Biochemist: The target is a bacterial aspartate kinase: MSKIAIGGMVETPALVLLKVLGARKGPGVAGLALSTLGAHGVNVLCVVSSSDRHGRENMTVAVGRDDLDQALGLLQAVGEEIDSESIEVVRNCCLISVYGPHFSERPSIAGMIFDALAAGEIDIHAISTSVSTVSCLIDQGDLERARGQIQSVFLVP

The starting nanobody, numbered sequentially along its chain, is: QVQLVESGGGLVQAGDSLRLSCAASGRTFSRKIMGWFRQALGKEREFVAVINWDGSTIYYTDSVKGRFTISRDNAKNTVYLQMNSLKPEDTAVYYCARLNVLDTDPDSNLRYVAYWGQGTQVTVSS

Structure prediction before any mutation:
């Protein structure tokens, strides 16, 4: 069984996650949060949004560690407008991204990446996928182990 | 207007267990983060444990991990701290707190406290 070749792997360390929890249901909630951060120059490296079983909206935003205080202040202010319940700050995170031109032709790639990380007992805060990229938010302390697990399944240039 | 009332403190021997309770009063539609802090004589108030609204996120300071358990009963608007295997160094006034932000850095949670209880004394004799 040969390893699957990929185009590359990029690691972005020194991130914090800001989880805006329990916002009101409705369109535009994530957009307001993101546009507010963007209007103030906060670079968002990853965003994941979903509804919980109570119909509330949860959003996780990854920013650089140096942007934490500004981003948190902005999201607290937005939280009043979107009636969010709380914000969780998760420190010492990183983003690991796997790139390849043929991911749309191999629909199991995201599952294989998830399985590789699970085999290393690496907890994933969020996964984001596109036609050419799979990105995982993990604890920075797991980065070396995550790299090794992915390299055990994929042929990295 | 939020009031937090702690109960369950007392004098115990090392190795004993105690359960602290904190009844929250006041009305809010947003469900909030709750925590326990403690202050030993002559020391700064320090973080002990924090729990989010639905109990899905819980953090403890390192010195109490495996011995203390935070929990909540939202129907009673109450948060608990089960303290097992108590040590003399656990002697302190324990404060219930409501927080606006939960942070995985234990030292940061102190500054996110919006409301404090009046405290309950826990004394652990050797």
């Amino acid at each position: 069984m040969s390893k699957i070749a990929i185009g590359g792997m990029v690691e972005t360390p020194a991130l914090v996650l800001l989880k805006v929890l329990g916002a009101r249901k409705g369109p535009g909630v994530a957009g307001l949060a993101l546009s507010t951060l963007g209007a103030h120059g906060v670079n968002v490296l990853c965003v994941v949004s979903s509804s919980d079983r109570h119909g509330r909206e949860n959003m996780t935003v990854a920013v650089g560690r140096d942007d934490l205080d500004q981003a948190l202040g902005l999201l607290q202010a937005v939280g009043e407008e979107i009636d969010s319940e709380s914000i969780e700050v998760v420190r010492n995170c990183c983003l690991i991204s796997v790139y390849g031109p043929h991911f749309s032709e191999r629909p199991s790639i995201a599952g294989m990446i998830f399985d590789a990380l699970a085999a290393g007992e690496i907890d994933i805060h969020a996964i984001s996928t596109s036609v050419s990229t799979v990105s995982c938010l993990i604890d920075q302390g797991d980065l070396e182990r995550a790299r090794g697990q992915i390299q055990s399944v994929f042929l990295v240039p | 207007q939020v009031q937090l009332v702690e109960s369950g403190g007392g004098l115990v021997q090392a190795g004993d267990s105690l359960r602290l309770s904190c009844a929250a009063s006041g009305r809010t539609f947003s469900r909030k983060i709750m925590g326990w802090f403690r202050q030993a004589l002559g020391k700064e108030r320090e973080f002990v444990a924090v729990i989010n609204w639905d109990g899905s996120t819980i953090y403890y300071t390192d010195s109490v991990k495996g011995r203390f358990t935070i929990s909540r009963d939202n129907a009673k608007n109450t948060v608990y701290l089960q303290m097992n295997s108590l040590k003399p160094e656990d002697t302190a006034v324990y404060y219930c707190a409501r927080l606006n932000v939960l942070d995985t850095d234990p030292d940061s949670n102190l500054r996110y406290v919006a409301y404090w209880g009046q405290g309950t004394q826990v004394t652990v004799s050797s």

Structural biologist: Every structure and outcome here is computed from models of the two proteins together, rather than measured.

Biochemist: What does Asn52→Asp/Asp103→Pro do to the nanobody?

Structural biologist: It scores far below the starting baseline, with no reliable pose. Originally, Asn52 in CDR2 hydrogen-bonds to the target's Glu88, and Asp103 in CDR3 forms a salt bridge with its Arg91. Aspartate may repel Glu88, while proline removes a charge and restricts the backbone. Either could be responsible.

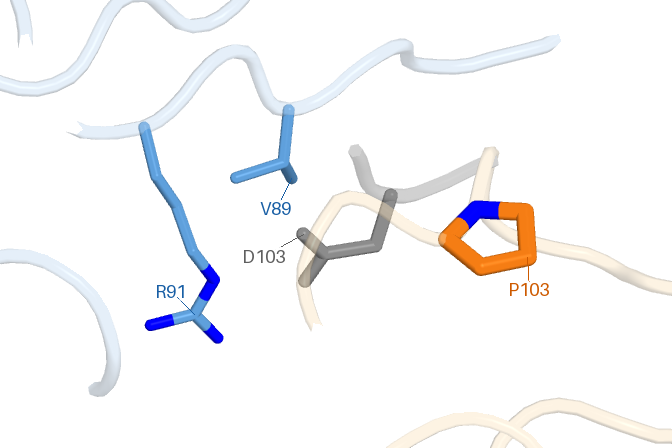
Asp103→Pro overlaid on the baseline pose near Val89 and Arg91, with the old side chain gray, the new one orange and target residues blue. Here and below, any dashes link polar atoms that lie close in one sampled model; the text counts only contacts that most of the models share.

Biochemist: And Leu102→Phe/Tyr112→Leu, both in CDR3?

Structural biologist: That is predicted to be damaging, and its placement is uncertain. In the baseline, Leu102 pairs its backbone with the target's Ile87 and Val89 and rests against Glu88, while Tyr112 touches target Leu72. Reshaping either side chain may spoil the fit.

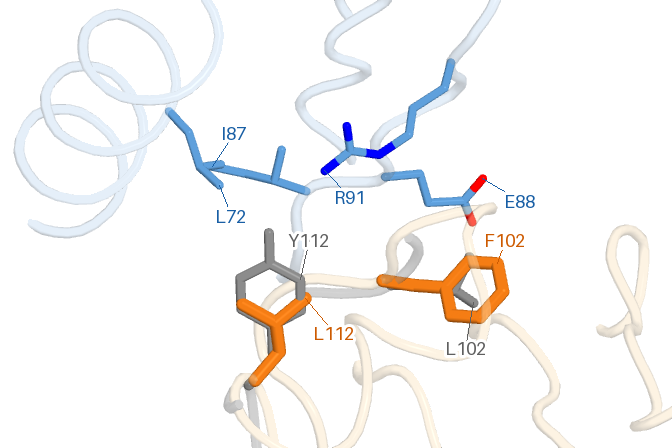
Leu102→Phe/Tyr112→Leu beside target Leu72, Ile87, Glu88 and Arg91.

Biochemist: How about Arg31→Tyr/Leu102→Thr?

Structural biologist: It scores level with the baseline. In CDR1, tyrosine gives up a salt bridge to target Glu85 but removes a positive charge near target Arg56 and hydrogen-bonds to target Asp52. The binder's Lys32 takes over the bridge, and Thr102 preserves leucine's backbone bonds and Glu88 packing.

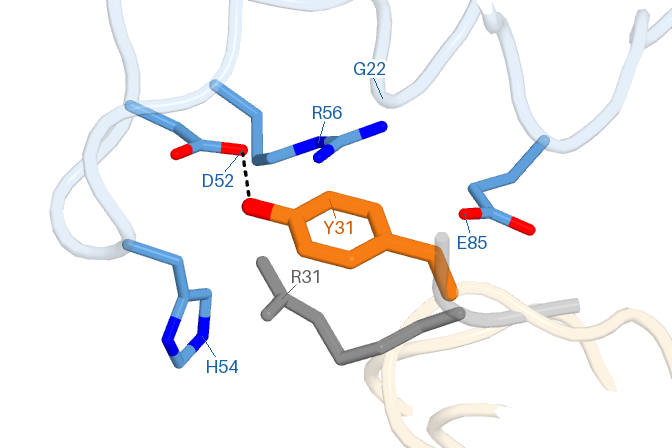
Arg31→Tyr, with the old binder overlaid on the new pose, near target Gly22, Asp52, His54, Arg56 and Glu85.

Biochemist: What about Thr57→Asn/Asn100→Gln?

Structural biologist: The pair is predicted to be tolerated, without gain. Asn57 in CDR2 keeps threonine's hydrogen bond to target Glu88 but loses its packing. Position 100 in CDR3, previously peripheral, gains a backbone bond to target Ile87, and binder Arg111 pairs with target Asp69. Extra contacts need not mean improvement.

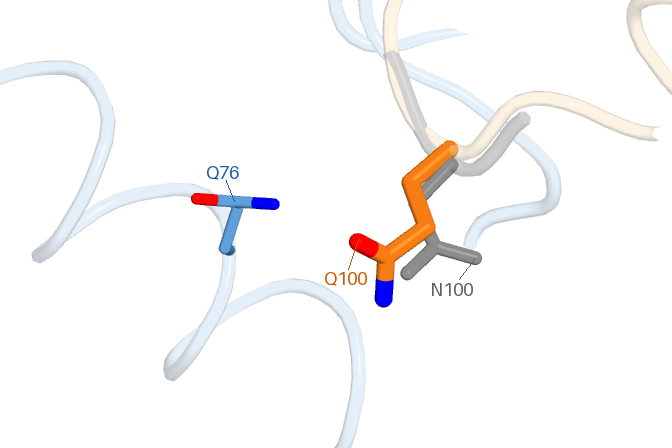
Asn100→Gln beside target Gln76.

Biochemist: And Phe29→Val/Asp103→Pro?

Structural biologist: Predicted to be severely damaging, with no dependable pose. Phe29 in CDR1 has no lasting target contact, so suspicion falls on proline, which again removes the acid facing target Arg91. It is never tested alone, though.

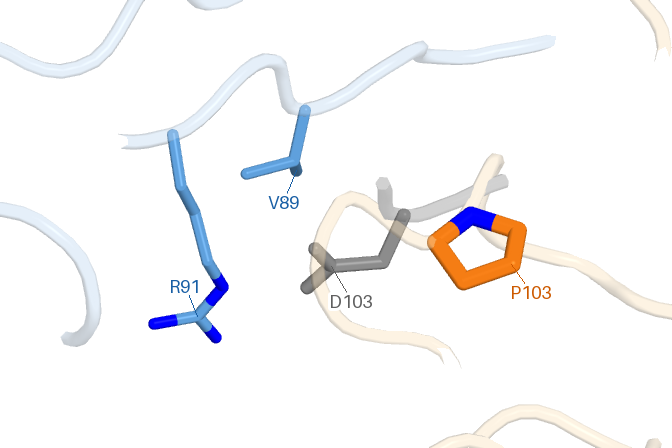
Asp103→Pro overlaid on the baseline pose near target Val89 and Arg91.

Biochemist: What happens with Phe29→Glu/Asn100→Ser?

Structural biologist: The mutant scores about the same as the baseline. Position 29 still makes no stable contact, and serine, like asparagine, only grazes the target's Gln76, Ser86 and Ile87. Both positions seem permissive.

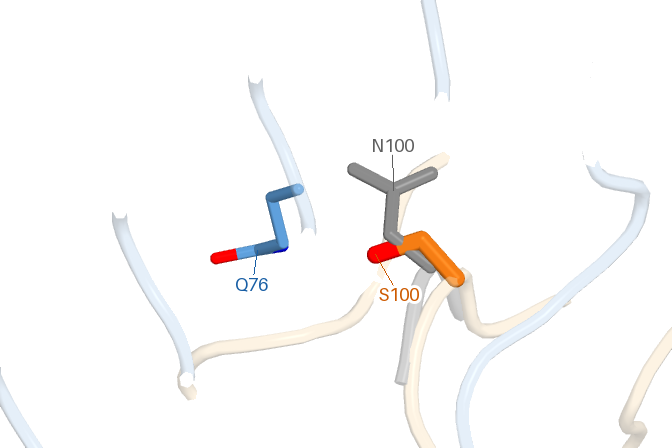
Asn100→Ser beside target Gln76.

Biochemist: And Val101→Tyr/Leu102→Ser?

Structural biologist: This scores far below the baseline and has no trustworthy pose. The binder's Val101 normally nestles among the target's Leu72, Gln76 and Ile87. Tyrosine may be too large there, while serine removes leucine's nonpolar surface from beside target Glu88.

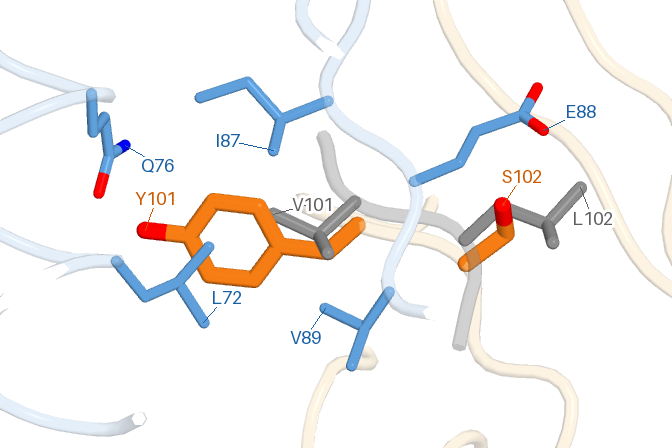
Val101→Tyr/Leu102→Ser among target Leu72, Gln76, Ile87, Glu88 and Val89.

Biochemist: How does Ser30→Arg/Asn100→Asp fare?

Structural biologist: It scores above the baseline and replaces it. The contacts don't explain why: position 30 in CDR1 has no persistent partner before or after, and Asp100 brushes the same target residues as asparagine.

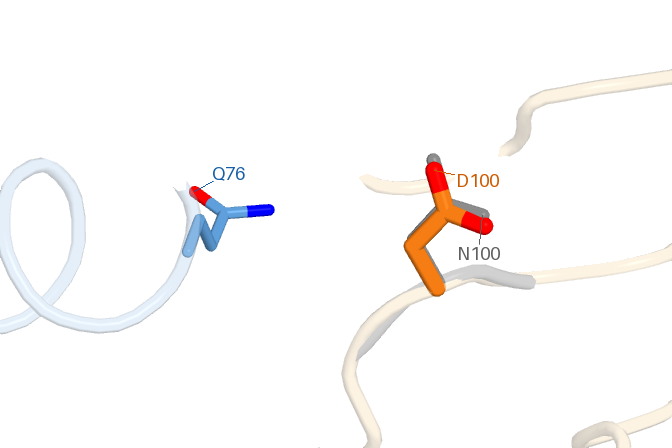
Asn100→Asp beside target Gln76.

Biochemist: What about Thr104→Asp?

Structural biologist: It is predicted to be advantageous and joins the baseline. This CDR3 residue keeps its backbone pairing with target Val89, its packing on Val90 and its bond to Arg91's backbone. It drops a second bond to Val89 but now lies against Arg91, whose positive charge plausibly suits an acid. Elsewhere, binder Arg31 gains a salt bridge to target Asp52.

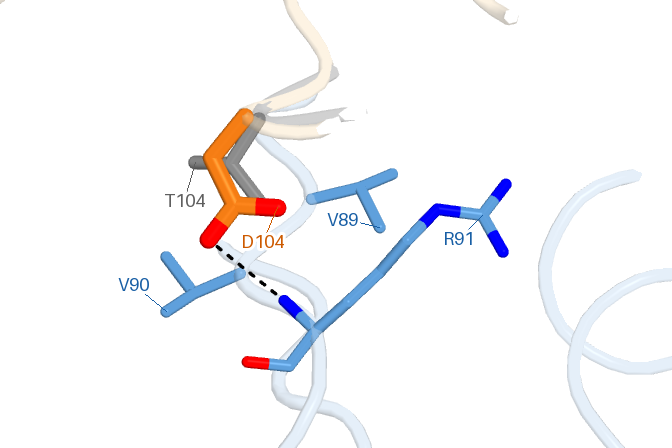
Thr104→Asp beside target Val89, Val90 and Arg91.

Biochemist: And Arg31→Gly/Thr57→Lys?

Structural biologist: This pair scores above the baseline and is carried forward. Glycine sacrifices salt bridges to target Asp52 and Glu85, but its backbone hydrogen-bonds to target Ser86, perhaps because it can approach more closely. Lys57 only skims target Glu88, losing threonine's hydrogen bond. Neither mutation can be credited alone.

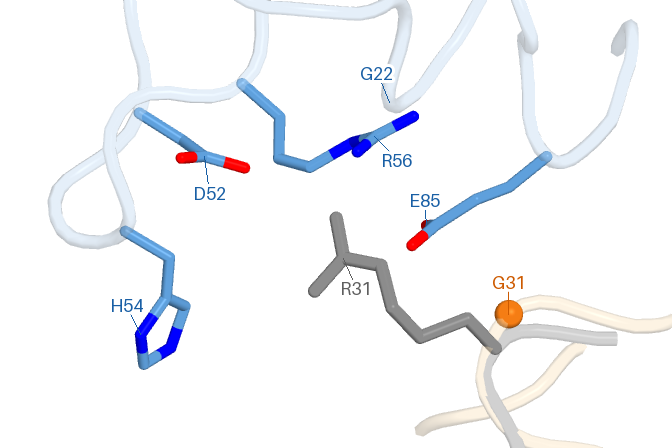
Arg31→Gly near target Gly22, Asp52, His54, Arg56 and Glu85.

Biochemist: What does Val101→Thr do?

Structural biologist: It is predicted to be tolerated, leaving the baseline in place. Threonine has roughly valine's shape and still fits against target Leu72 and Ile87, while its hydroxyl allows a hydrogen bond to Gln76.

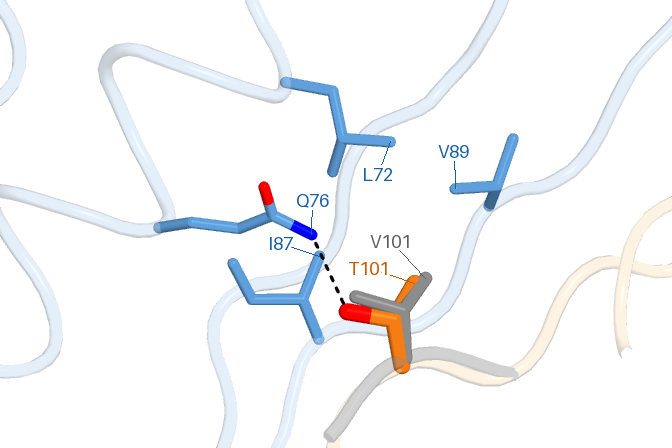
Val101→Thr among target Leu72, Gln76, Ile87 and Val89.

Biochemist: And Leu102→Asn?

Structural biologist: It scores far below the baseline. The backbone bonds survive, but packing against target Glu88 disappears, as do the binder's Gly31 bond to Ser86 and Asp104 packing on Arg91. Leucine and threonine both offer methyl groups, which asparagine lacks, so some nonpolar surface probably helps seat the loop.

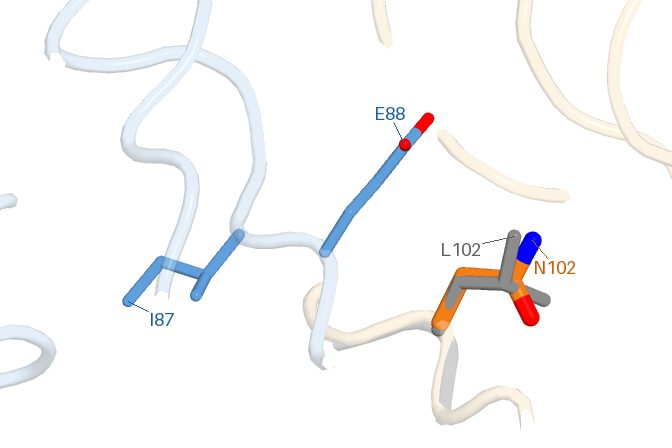
Leu102→Asn beside target Ile87 and Glu88.

Biochemist: How about Gly31→Thr/Val101→Ile?

Structural biologist: The prediction is that it is highly damaging. Thr31 touches target Glu85 but loses the Ser86 bond, and Ile101 keeps target Leu72 and Gln76 but loses Ile87. Added bulk may hold the loops away, although position 31 accommodates larger residues in earlier designs.

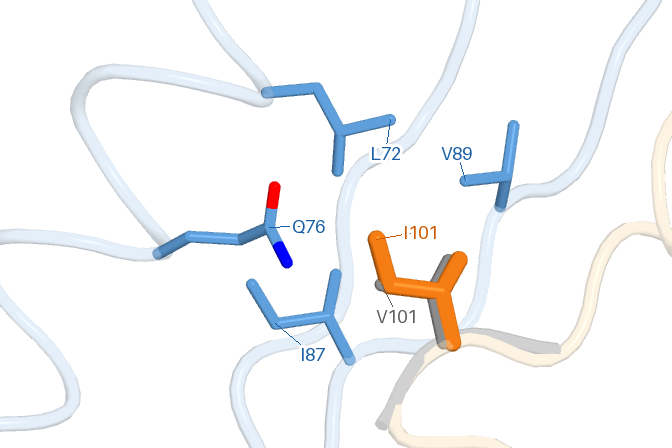
Val101→Ile among target Leu72, Gln76, Ile87 and Val89.

Biochemist: And Met34→Leu/Val101→Thr?

Structural biologist: That scores on a par with the baseline. Neither residue at CDR1 position 34 holds onto the target, though neighboring Ile33 loses its packing on target Ser86. Thr101 again hydrogen-bonds to target Gln76.

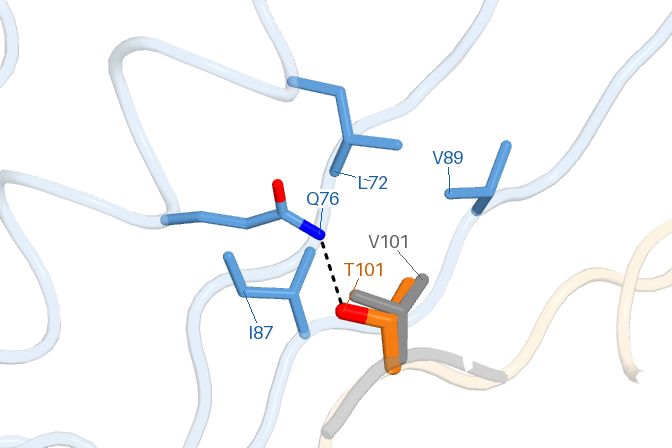
Val101→Thr among target Leu72, Gln76, Ile87 and Val89.

Biochemist: What about Val101→Thr/Arg111→Lys?

Structural biologist: It is predicted to be tolerated, with no advantage. Thr101 behaves as before. Lys111 in CDR3 loses arginine's salt bridge to target Asp69 and sits near the like-charged target Arg91, which suggests that bridge is dispensable.

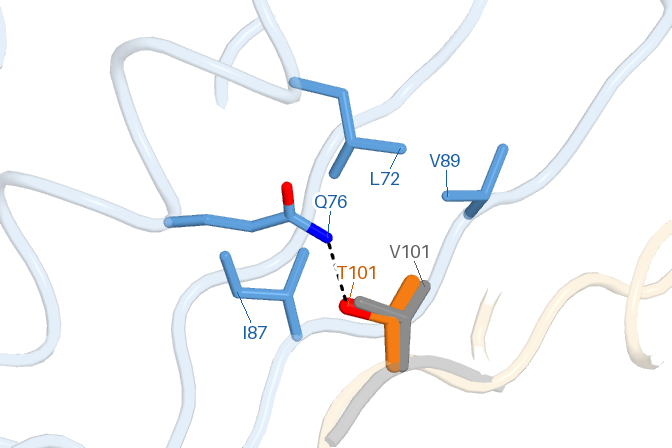
Val101→Thr among target Leu72, Gln76, Ile87 and Val89.

Biochemist: And Asn52→Tyr/Lys57→His?

Structural biologist: The mutant scores far below the baseline. Tyr52 trades the hydrogen bond to target Glu88 for packing on target Leu21, and His57 loses touch with the target. The binder's Gly31 and Val101 also let go of Ser86 and Ile87, respectively, suggesting a wider shift.

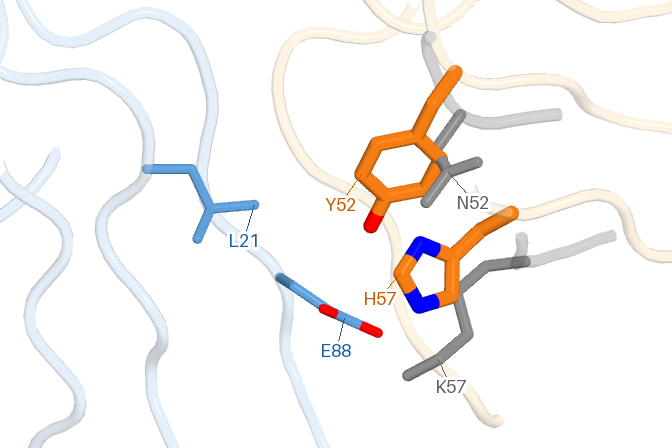
Asn52→Tyr/Lys57→His near target Leu21 and Glu88.

Biochemist: What does Asp103→Leu/Asp104→Tyr do?

Structural biologist: It is predicted to be very damaging, with no credible pose. Both acids beside target Arg91 give way to larger, uncharged residues, so lost attraction or crowding could be the cause.

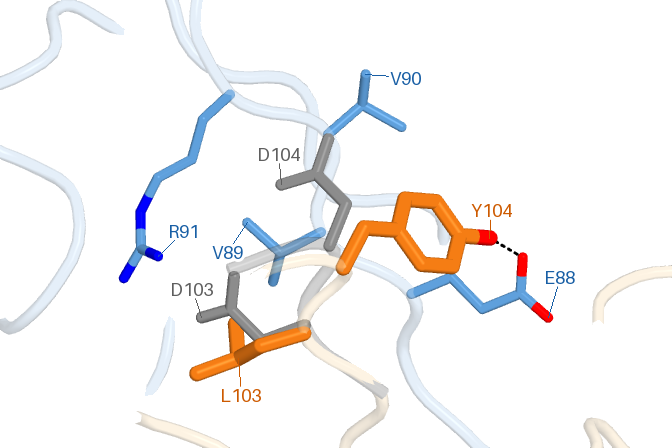
Asp103→Leu/Asp104→Tyr beside target Glu88, Val89, Val90 and Arg91.

Biochemist: Which design is best overall?

Structural biologist: The one carrying Ser30→Arg/Arg31→Gly/Thr57→Lys/Asn100→Asp/Thr104→Asp. It scores far above the start and has a confidently modeled interface: QVQLVESGGGLVQAGDSLRLSCAASGRTFRGKIMGWFRQALGKEREFVAVINWDGSKIYYTDSVKGRFTISRDNAKNTVYLQMNSLKPEDTAVYYCARLDVLDDDPDSNLRYVAYWGQGTQVTVSS

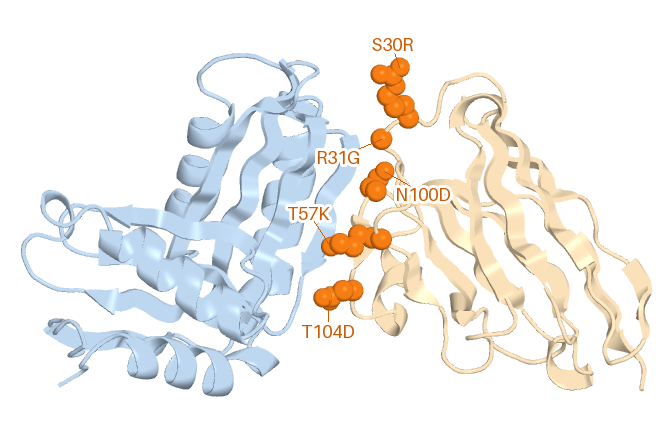
The final complex, with the target pale blue, the binder pale orange and side chains that differ from the start as orange spheres.

Biochemist: So what does this target want from a binder?

Structural biologist: The predictions favor a CDR3 that pairs with the target's strand, through backbone bonds from binder positions 100, 102 and 104 to Ile87 and Val89. Position 101 suits compact valine or threonine against Leu72, Gln76 and Ile87. Position 102 suits leucine, or possibly threonine, against Glu88. Aspartates at 103 to 105 surround the target's Arg91, and the one at 104 is the only individually demonstrated gain in the models.

Outside CDR3, the best design keeps Asn52 bonded to target Glu88 and has Gly31 beside target Ser86, although glycine's benefit cannot be separated from that of Lys57. Binder positions 29, 34 and 111 appear more forgiving.

The predictions argue most directly against asparagine at 102. On evidence from paired mutations, they also discourage enlarging 101, putting phenylalanine or serine at 102, replacing Asn52 with aspartate or tyrosine, and removing the acids that face the target's Arg91.